# Substitutions in a minibinder against a Bacillaceae endospore appendage protein

The target was the endospore appendages core domain-containing protein from Bacillaceae.

Target sequence: MCCCPDPQFVSVSTCNSFTTTGGDVVGGATVFNNTGGPVLSGYVTLTNNPASGAITAFLANNGTNIIGPITPGNSQTVFVSNIGTLVAFSGTTGQPVSGRVCVDAARQVA

Starting minibinder sequence: SEPEELRVFSKDDVEEISDDSITLRFAGMSLTFERIDDEEAEEKAKKSKKLKGKKVLILSYGGVPKILAEEDGDVEVYRL

The two are predicted to dock like this:
């Protein structure tokens, strides 16, 4: 019986809250940063708090929108194959949006 | 109303300056701002007390006008 060694992974599970009035990645809130780390892949969830009124939320990974528009009180999860810098931002520049971004991902260490 | 400051970059975050664009490093990303002619932005920058005396450029990010101002080597980015 010849078995290749099982790959070894380290999991990342973290959540970060945000409040921002920024309408793009320039003005938005950085909620996660894997710059310079090994490739990280997994599920990313954006939650827009009900307190955001009518203001939608967006999430960008490495400058590219991956989630949004998300209305207040709602969440969306997507799979991301190369999680880098996550920035949450408001769907209406100048209007505050608050929410949470959770990362549930793994990286291969061996 | 006054332009609103969105973010401040240090001079070390300036990756590239060309005749018609500036690229700033932000958290591992490269953000490229392109020069534009925008009369409203120019008027707001001229009237602004916050921006008085600063070196100002009118640029666009993702099609949205921004005002960039330099103070003591830092680059400040403003929304109209």
């Amino acid at each position: 019986m010849c078995c290749c060694p099982d790959p070894q992974f380290v999991s990342v599970s973290t959540c970060n809250s945000f409040t921002t009035t920024g309408g793009d990645v320039v003005g938005g809130a950085t909620v996660f940063n894997n710059t310079g780390g090994p490739v990280l892949s997994g599920y990313v969830t954006l939650t827009n708090n009900p307190a955001s009124g009518a203001i939608t939320a967006f999430l960008a990974n490495n400058g590219t929108n991956i989630i949004g528009p998300i209305t207040p009180g709602n969440s969306q999860t997507v799979f991301v194959s190369n999680i880098g810098t996550l920035v949450a931002f408001s769907g209406t520049t100048g209007q505050p949006v608050s929410g949470r971004v959770c990362v549930d991902a793994a990286r291969q260490v061996a | 109303s006054e332009p609103e400051e969105l973010r401040v970059f240090s001079k070390d975050d300036v990756e590239e300056i060309s005749d018609d664009s500036i690229t700033l490093r932000f958290a591992g990303m490269s953000l490229t701002f392109e020069r534009i002619d925008d009369e409203e932005a120019e008027e707001k920058a001229k009237k602004s007390k916050k921006l008085k005396g600063k070196k100002v450029l009118i640029l666009s990010y993702g099609g949205v006008p921004k005002i960039l101002a330099e103070e003591d080597g830092d680059v400040e980015v403003y929304r109209l």

All structures and binding effects described here were predicted by computation rather than measured in a laboratory.

## 1. Y61T

Y61T decreased predicted affinity relative to the starting design, which remained the current lead. Tyr61, on binder strand 5, had rested against target loop residues Asp24, Val25 and Val26. The mutant could not be placed reliably, perhaps because threonine was too short to cover that surface.

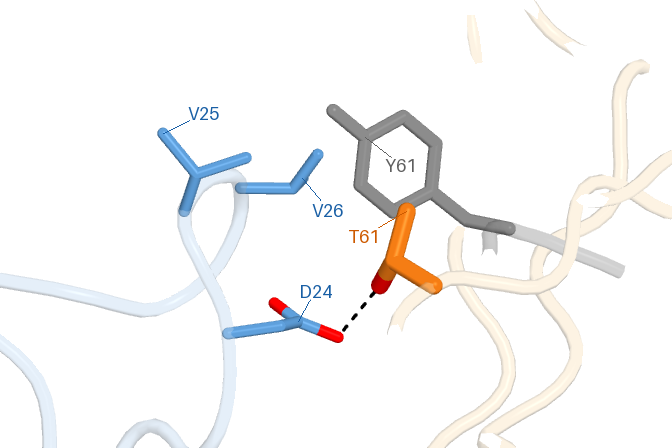
Y61T beside target Asp24, Val25 and Val26, with the old side chain gray, the new one orange and target residues blue. Here and below, any dashes link polar atoms that lie close in one sampled model; the text goes by what most predictions agree on, which may be fewer bonds.

## 2. F26R

With F26R, on binder strand 3, the modelled interaction became weaker. Phe26 had only grazed target Val25, Thr30 and Val87, and the mutant had no dependable binding position. A charged group may have suited this largely nonpolar patch poorly.

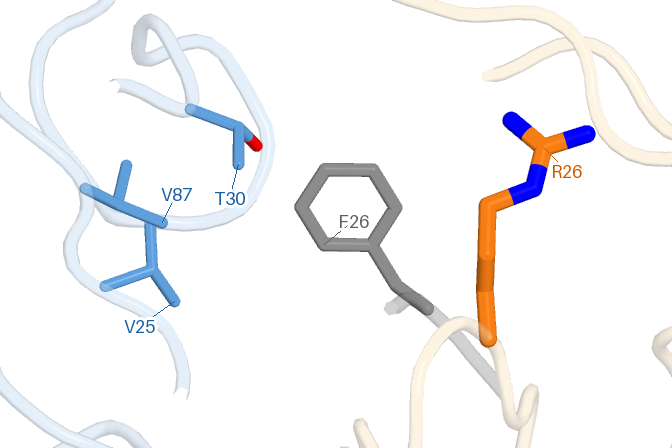
F26R overlaid on the earlier pose, near target Val25, Thr30 and Val87.

## 3. F26M

F26M also lowered predicted affinity. Methionine kept the site hydrophobic, yet no convincing complex emerged. This suggested that a rigid aromatic ring was useful near target Val25, Thr30 and Val87, despite its light contact.

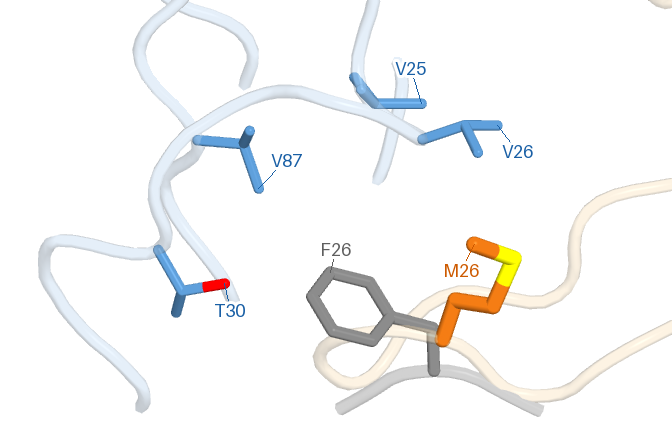
F26M overlaid on the earlier pose, near target Val25, Val26, Thr30 and Val87.

## 4. R7K/M29Q/Y61F/R79Y

The combination R7K/M29Q/Y61F/R79Y weakened the modelled interaction. Binder Arg7 had hydrogen-bonded to the target backbone at Val26 and Gly28, and binder Arg79 at Thr21. Binder Met29 had lain against target Asn62 and Thr85, and binder Tyr61 against target Asp24 to Val26. The mutant's placement was uncertain, and no single substitution could be blamed.

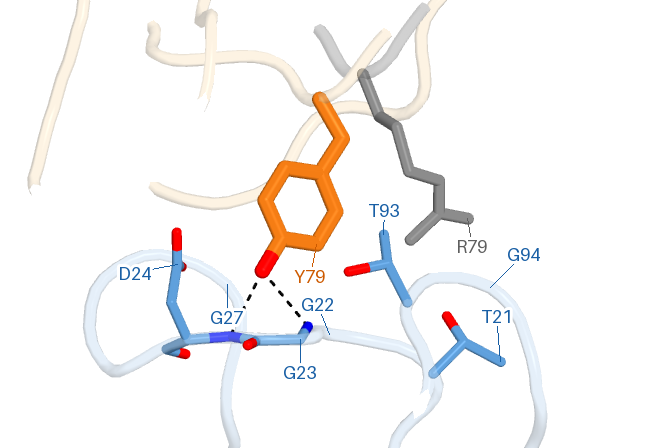
R79Y with target Thr21 to Asp24, Gly27, Thr93 and Gly94.

## 5. K66R

Predicted affinity decreased with K66R. Lys66, on binder strand 6, had formed a salt bridge with target Asp24. Arginine preserved the charge but gave no reliable pose, so a positive charge alone was apparently insufficient.

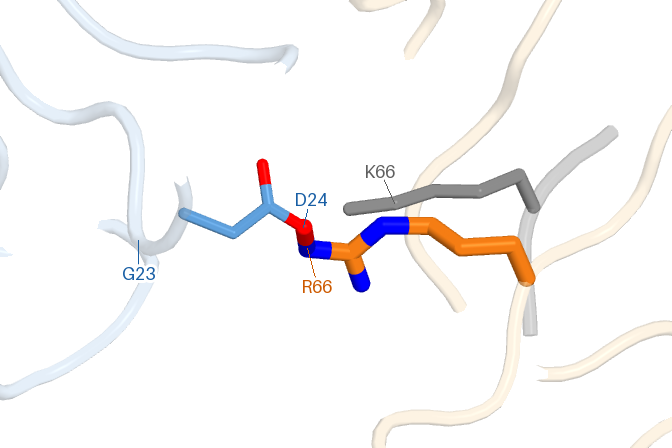
K66R beside target Gly23 and Asp24.

## 6. F26Y

F26Y strengthened the modelled interaction, and this mutant became the current lead. Where phenylalanine had made glancing contact, tyrosine packed against target Thr30 and hydrogen-bonded to it. Binder Met29 also gained contact with target Val25. The benefit probably came from keeping the ring while offering a hydroxyl to the patch's polar residue.

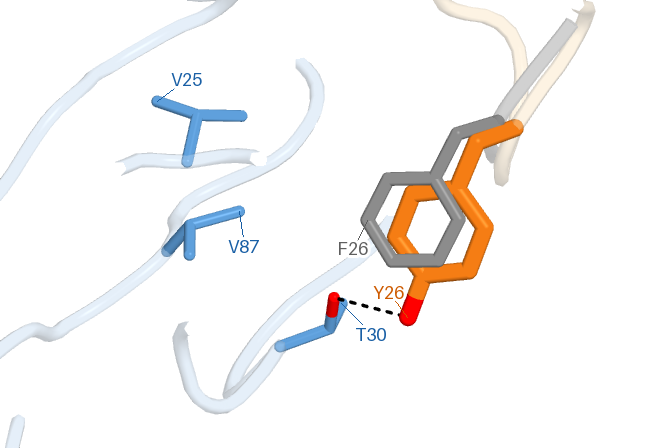
F26Y with target Val25, Thr30 and Val87.

## 7. V64N

V64N increased predicted affinity and joined F26Y in the current lead. Val64, on binder strand 6, had made no persistent target contact, whereas asparagine hydrogen-bonded to target Asp24 and the Gly23 backbone. Its amide seemed to suit this polar stretch of loop. Binder Ala27 also gained packing against target Thr85.

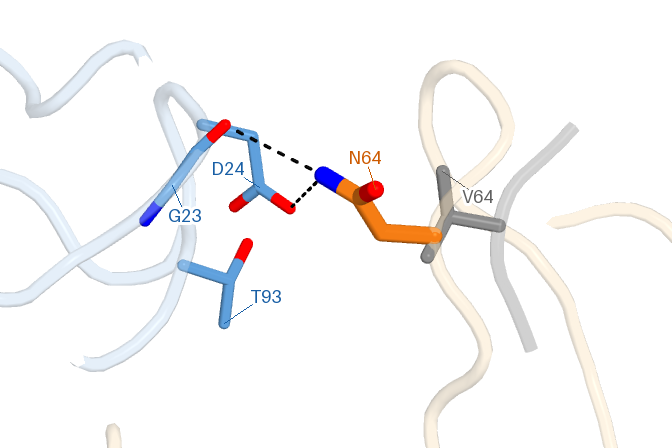
V64N with target Gly23, Asp24 and Thr93.

## 8. A27P/M29L/Y61H/N64S

The modelled interaction was far weaker with A27P/M29L/Y61H/N64S. All four original residues had contacted the target, including binder Ala27, whose backbone hydrogen-bonded to target Thr35 and Thr85. No trustworthy pose remained. Proline may have disturbed those bonds, and serine may have fallen short of target Gly23 and Asp24, but the effects could not be separated.

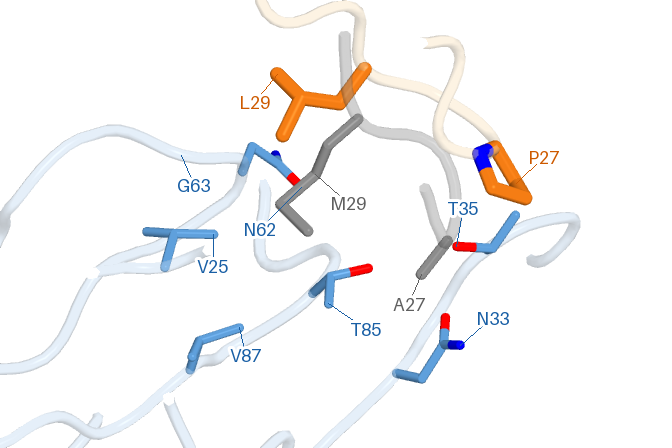
M29L and A27P overlaid on the earlier pose, near target Val25, Thr35, Asn62 and Thr85.

## 9. A27G

A27G, in a binder loop, reduced predicted affinity. Alanine's backbone bonds to target Thr35 and Thr85, and its packing on the latter, gave way to marginal contact, although the backbone of binder Gly28 picked up a bond to target Thr35. Removing the methyl group may have left the loop too flexible.

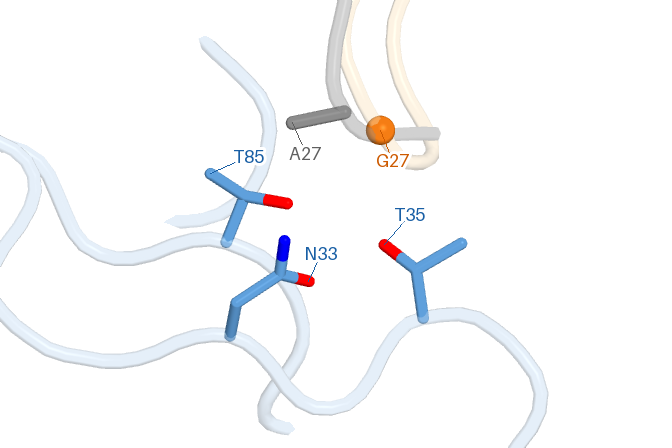
A27G beside target Asn33, Thr35 and Thr85.

## 10. L6Y

Predicted affinity fell sharply with L6Y. Leu6, on binder strand 1, had sat against target Gly27, and the mutant had no well-defined placement. Glycine allows close approach to the backbone, so there may have been little room for a ring.

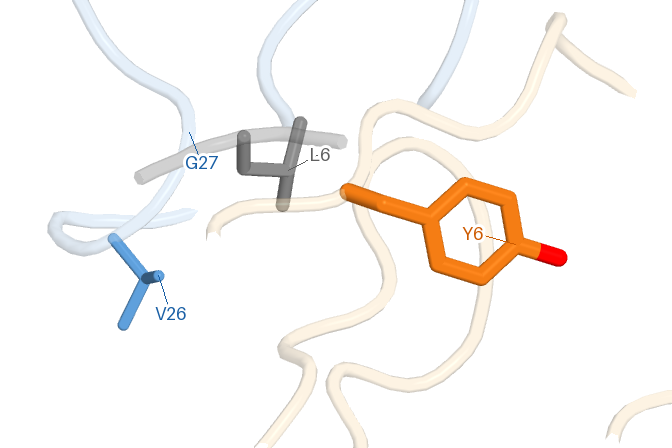
L6Y overlaid on the earlier pose, near target Val26 and Gly27.

## 11. R7N

R7N made the modelled interaction much weaker. From binder strand 1, Arg7 had packed against target Val26 and hydrogen-bonded to the target backbone at Val26 and Gly28. The mutant could not be positioned with confidence; asparagine probably lacked the reach to bridge those sites.

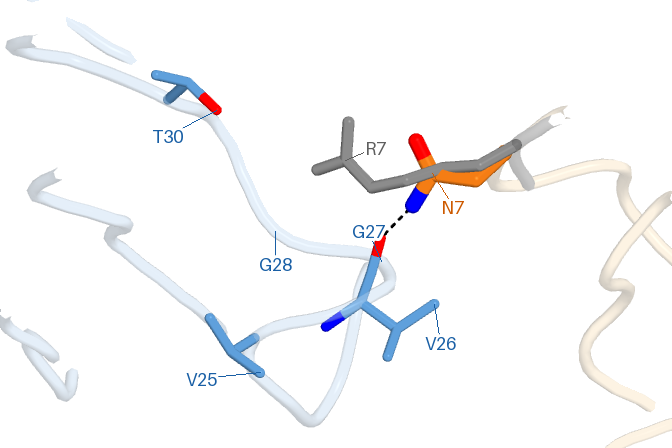
R7N with target Val25 to Gly28 and Thr30.

## 12. M29L

On its own, M29L decreased predicted affinity. Leucine, on binder strand 4, kept methionine's contacts with target Asn62 and Thr85 but lost Val25, while binder Ala27 stopped packing against target Thr85. The shorter, branched side chain appeared to fit this pose less well.

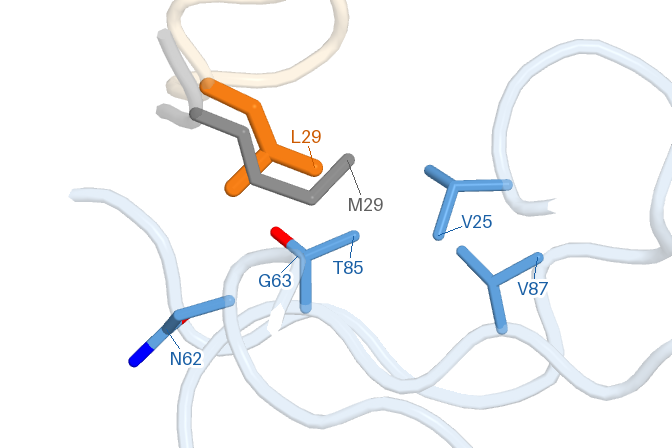
M29L among target Val25, Asn62, Gly63, Thr85 and Val87.

## 13. A27E

A27E left predicted affinity essentially unchanged and was not retained. Glutamate preserved the backbone bonds to target Thr35 and Thr85, and exchanged packing on Thr85 for packing and a hydrogen bond at target Thr30. The cost of partly desolvating a carboxylate may have offset the new bond.

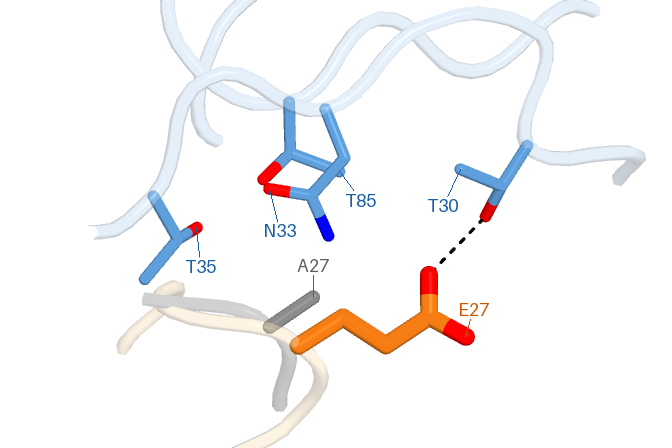
A27E with target Thr30, Asn33, Thr35 and Thr85.

## 14. L6F

L6F greatly weakened the modelled interaction. The binder shifted, with phenylalanine lying against target Asp24 and Val26 instead of Gly27. Binder Tyr26, Met29 and Leu31 gained packing, but binder Arg7 lost its bonds to the target backbone and Tyr26 its bond to target Thr30. The added packing apparently could not replace those hydrogen bonds.

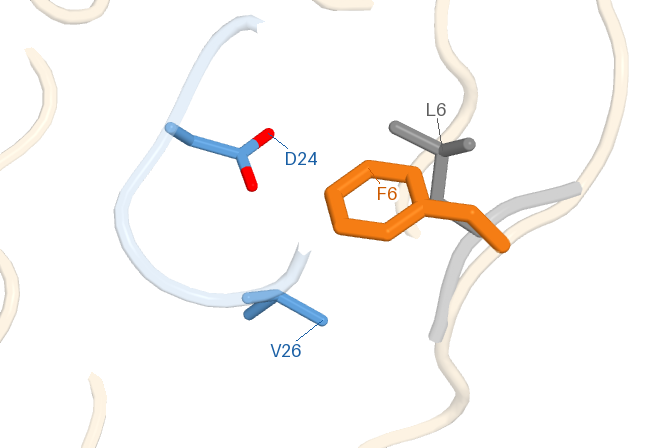
L6F near target Asp24 and Val26, with the old binder overlaid on the new pose.

## 15. M29T

A decrease in predicted affinity followed M29T. Threonine touched target Gly63 in place of Val25, Asn62 and Thr85. Binder Tyr26 gained packing on target Asn62 and Gly63, and binder Arg7 replaced it as the hydrogen-bond partner of target Thr30. Binder Ala27 lost its backbone bonds to target Thr35 and Thr85, and the new contacts seemingly did not compensate.

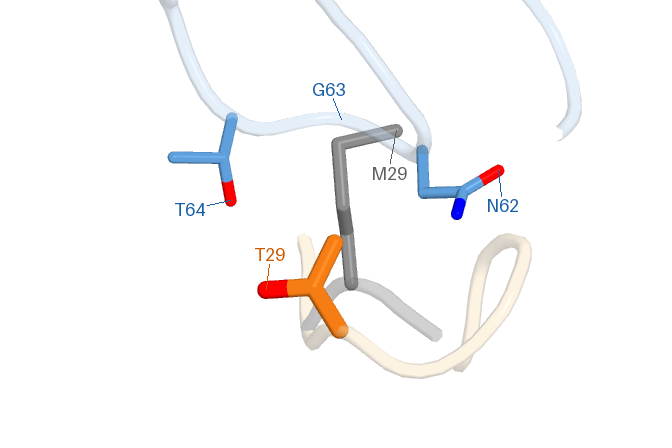
M29T near target Asn62, Gly63 and Thr64, with the old binder overlaid on the new pose.

## 16. R7W

R7W caused a large drop in predicted affinity. No credible pose was found, as with asparagine. Tryptophan offered bulk but presumably could not reproduce arginine's hydrogen bonds to the backbone of target Val26 and Gly28.

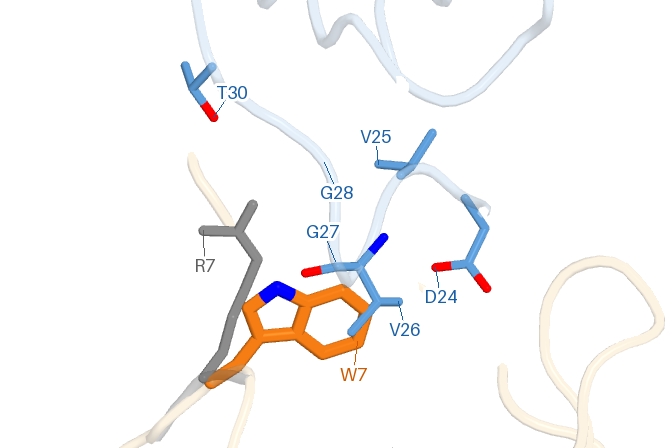
R7W overlaid on the earlier pose, near target Asp24 to Gly28 and Thr30.

## 17. L6R

With L6R, the modelled interaction became far weaker. Leucine's contact with target Gly27 gave way to an uncertain placement. Arginine, tyrosine and phenylalanine all exceed leucine in size, which pointed to crowding as a shared cause.

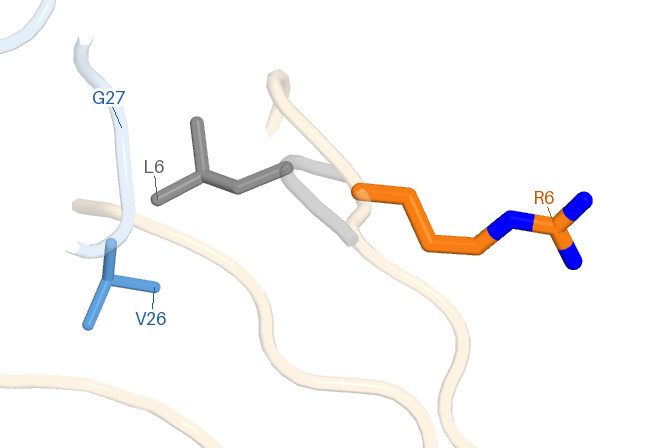
L6R overlaid on the earlier pose, near target Val26 and Gly27.

## 18. K66Y

Predicted affinity increased with K66Y, which was added to the current lead. Tyrosine replaced the salt bridge to target Asp24 with a hydrogen bond, packed against target Asp24, Val26 and Gly27, and bonded to the Gly27 backbone. A hydroxyl-bearing ring seemed to match this loop better than lysine or arginine.

Binder Asn64 also gained packing and a hydrogen bond at target Thr93, and binder Arg79 bonded to the backbone of target Gly27. In exchange, binder Leu6 lost its contact with that glycine, and binder Arg7 lost its packing on target Val26 and its bond to target Gly28.

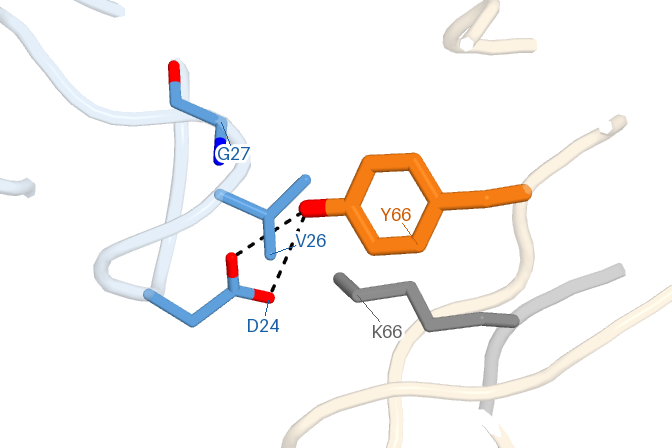
K66Y with target Asp24, Val26 and Gly27.

## 19. I17K/Y26F/M29I/G62K

I17K/Y26F/M29I/G62K made the modelled interaction stronger, and all four substitutions were kept. Binder Phe26 gave up tyrosine's bond to target Thr30 and nestled against target Val25, Gly63 and Val87. Binder Ile29 contacted target Gly63 instead of Asn62 and Thr85. Like the residues they replaced, Lys17 on binder strand 2 made no lasting contact, and Lys62 in a binder loop only brushed target Asp24.

Binder Arg7 gained bonds to the backbone of target Val25 and Gly28, while binder Ala27 left target Thr35 and Thr85 for Asn62. Closer hydrophobic packing and the added arginine bonds may have outweighed the losses, but no substitution could be credited individually.

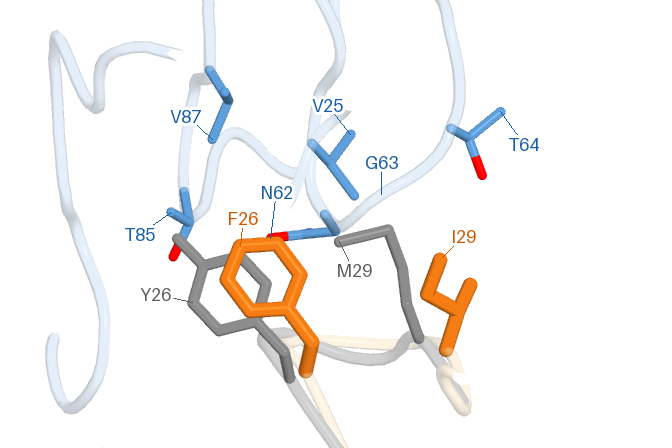
M29I and Y26F near target Val25, Asn62, Gly63, Thr85 and Val87, with the old binder overlaid on the new pose.

## Final design and target preferences

The best design was mutant 19, which carried I17K/M29I/G62K/V64N/K66Y, with position 26 back at phenylalanine. Its predicted affinity was far higher than that of the starting design, and its interface was modelled with confidence.

Final sequence: SEPEELRVFSKDDVEEKSDDSITLRFAGISLTFERIDDEEAEEKAKKSKKLKGKKVLILSYKGNPYILAEEDGDVEVYRL

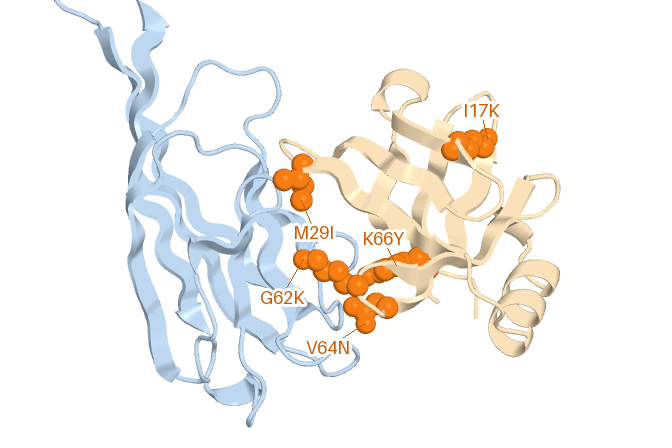
The final complex, with the target pale blue, the binder pale orange and side chains that differ from the start as orange spheres.

The predictions favored a binder that engaged the target loop from Asp24 to Gly28 with both hydrogen bonds and aromatic packing. Binder Arg7 and Arg79 supplied long hydrogen-bond donors for its backbone, binder Tyr61 and Tyr66 covered target Asp24 and Val26, and binder Asn64 offered a small polar group to target Asp24 and Thr93. Hydrophobic binder residues Leu31 and Phe33, never varied, met target Val25 and Val26, respectively.

At binder position 26, the models preferred an aromatic ring, either tyrosine bonded to target Thr30 or, in the final combination, phenylalanine against target Val25, Gly63 and Val87. Binder position 29 suited a hydrophobic residue of particular shape: methionine outperformed leucine and threonine, while isoleucine was tested only in combination.

In the backgrounds tested, the predictions argued against enlarging binder Leu6, replacing Arg7, removing the ring at position 26 or 61, and placing glycine at 27 or arginine at 66. Added contacts did not always raise predicted affinity, and extra packing was a poor trade when Arg7 lost its hold on the target backbone.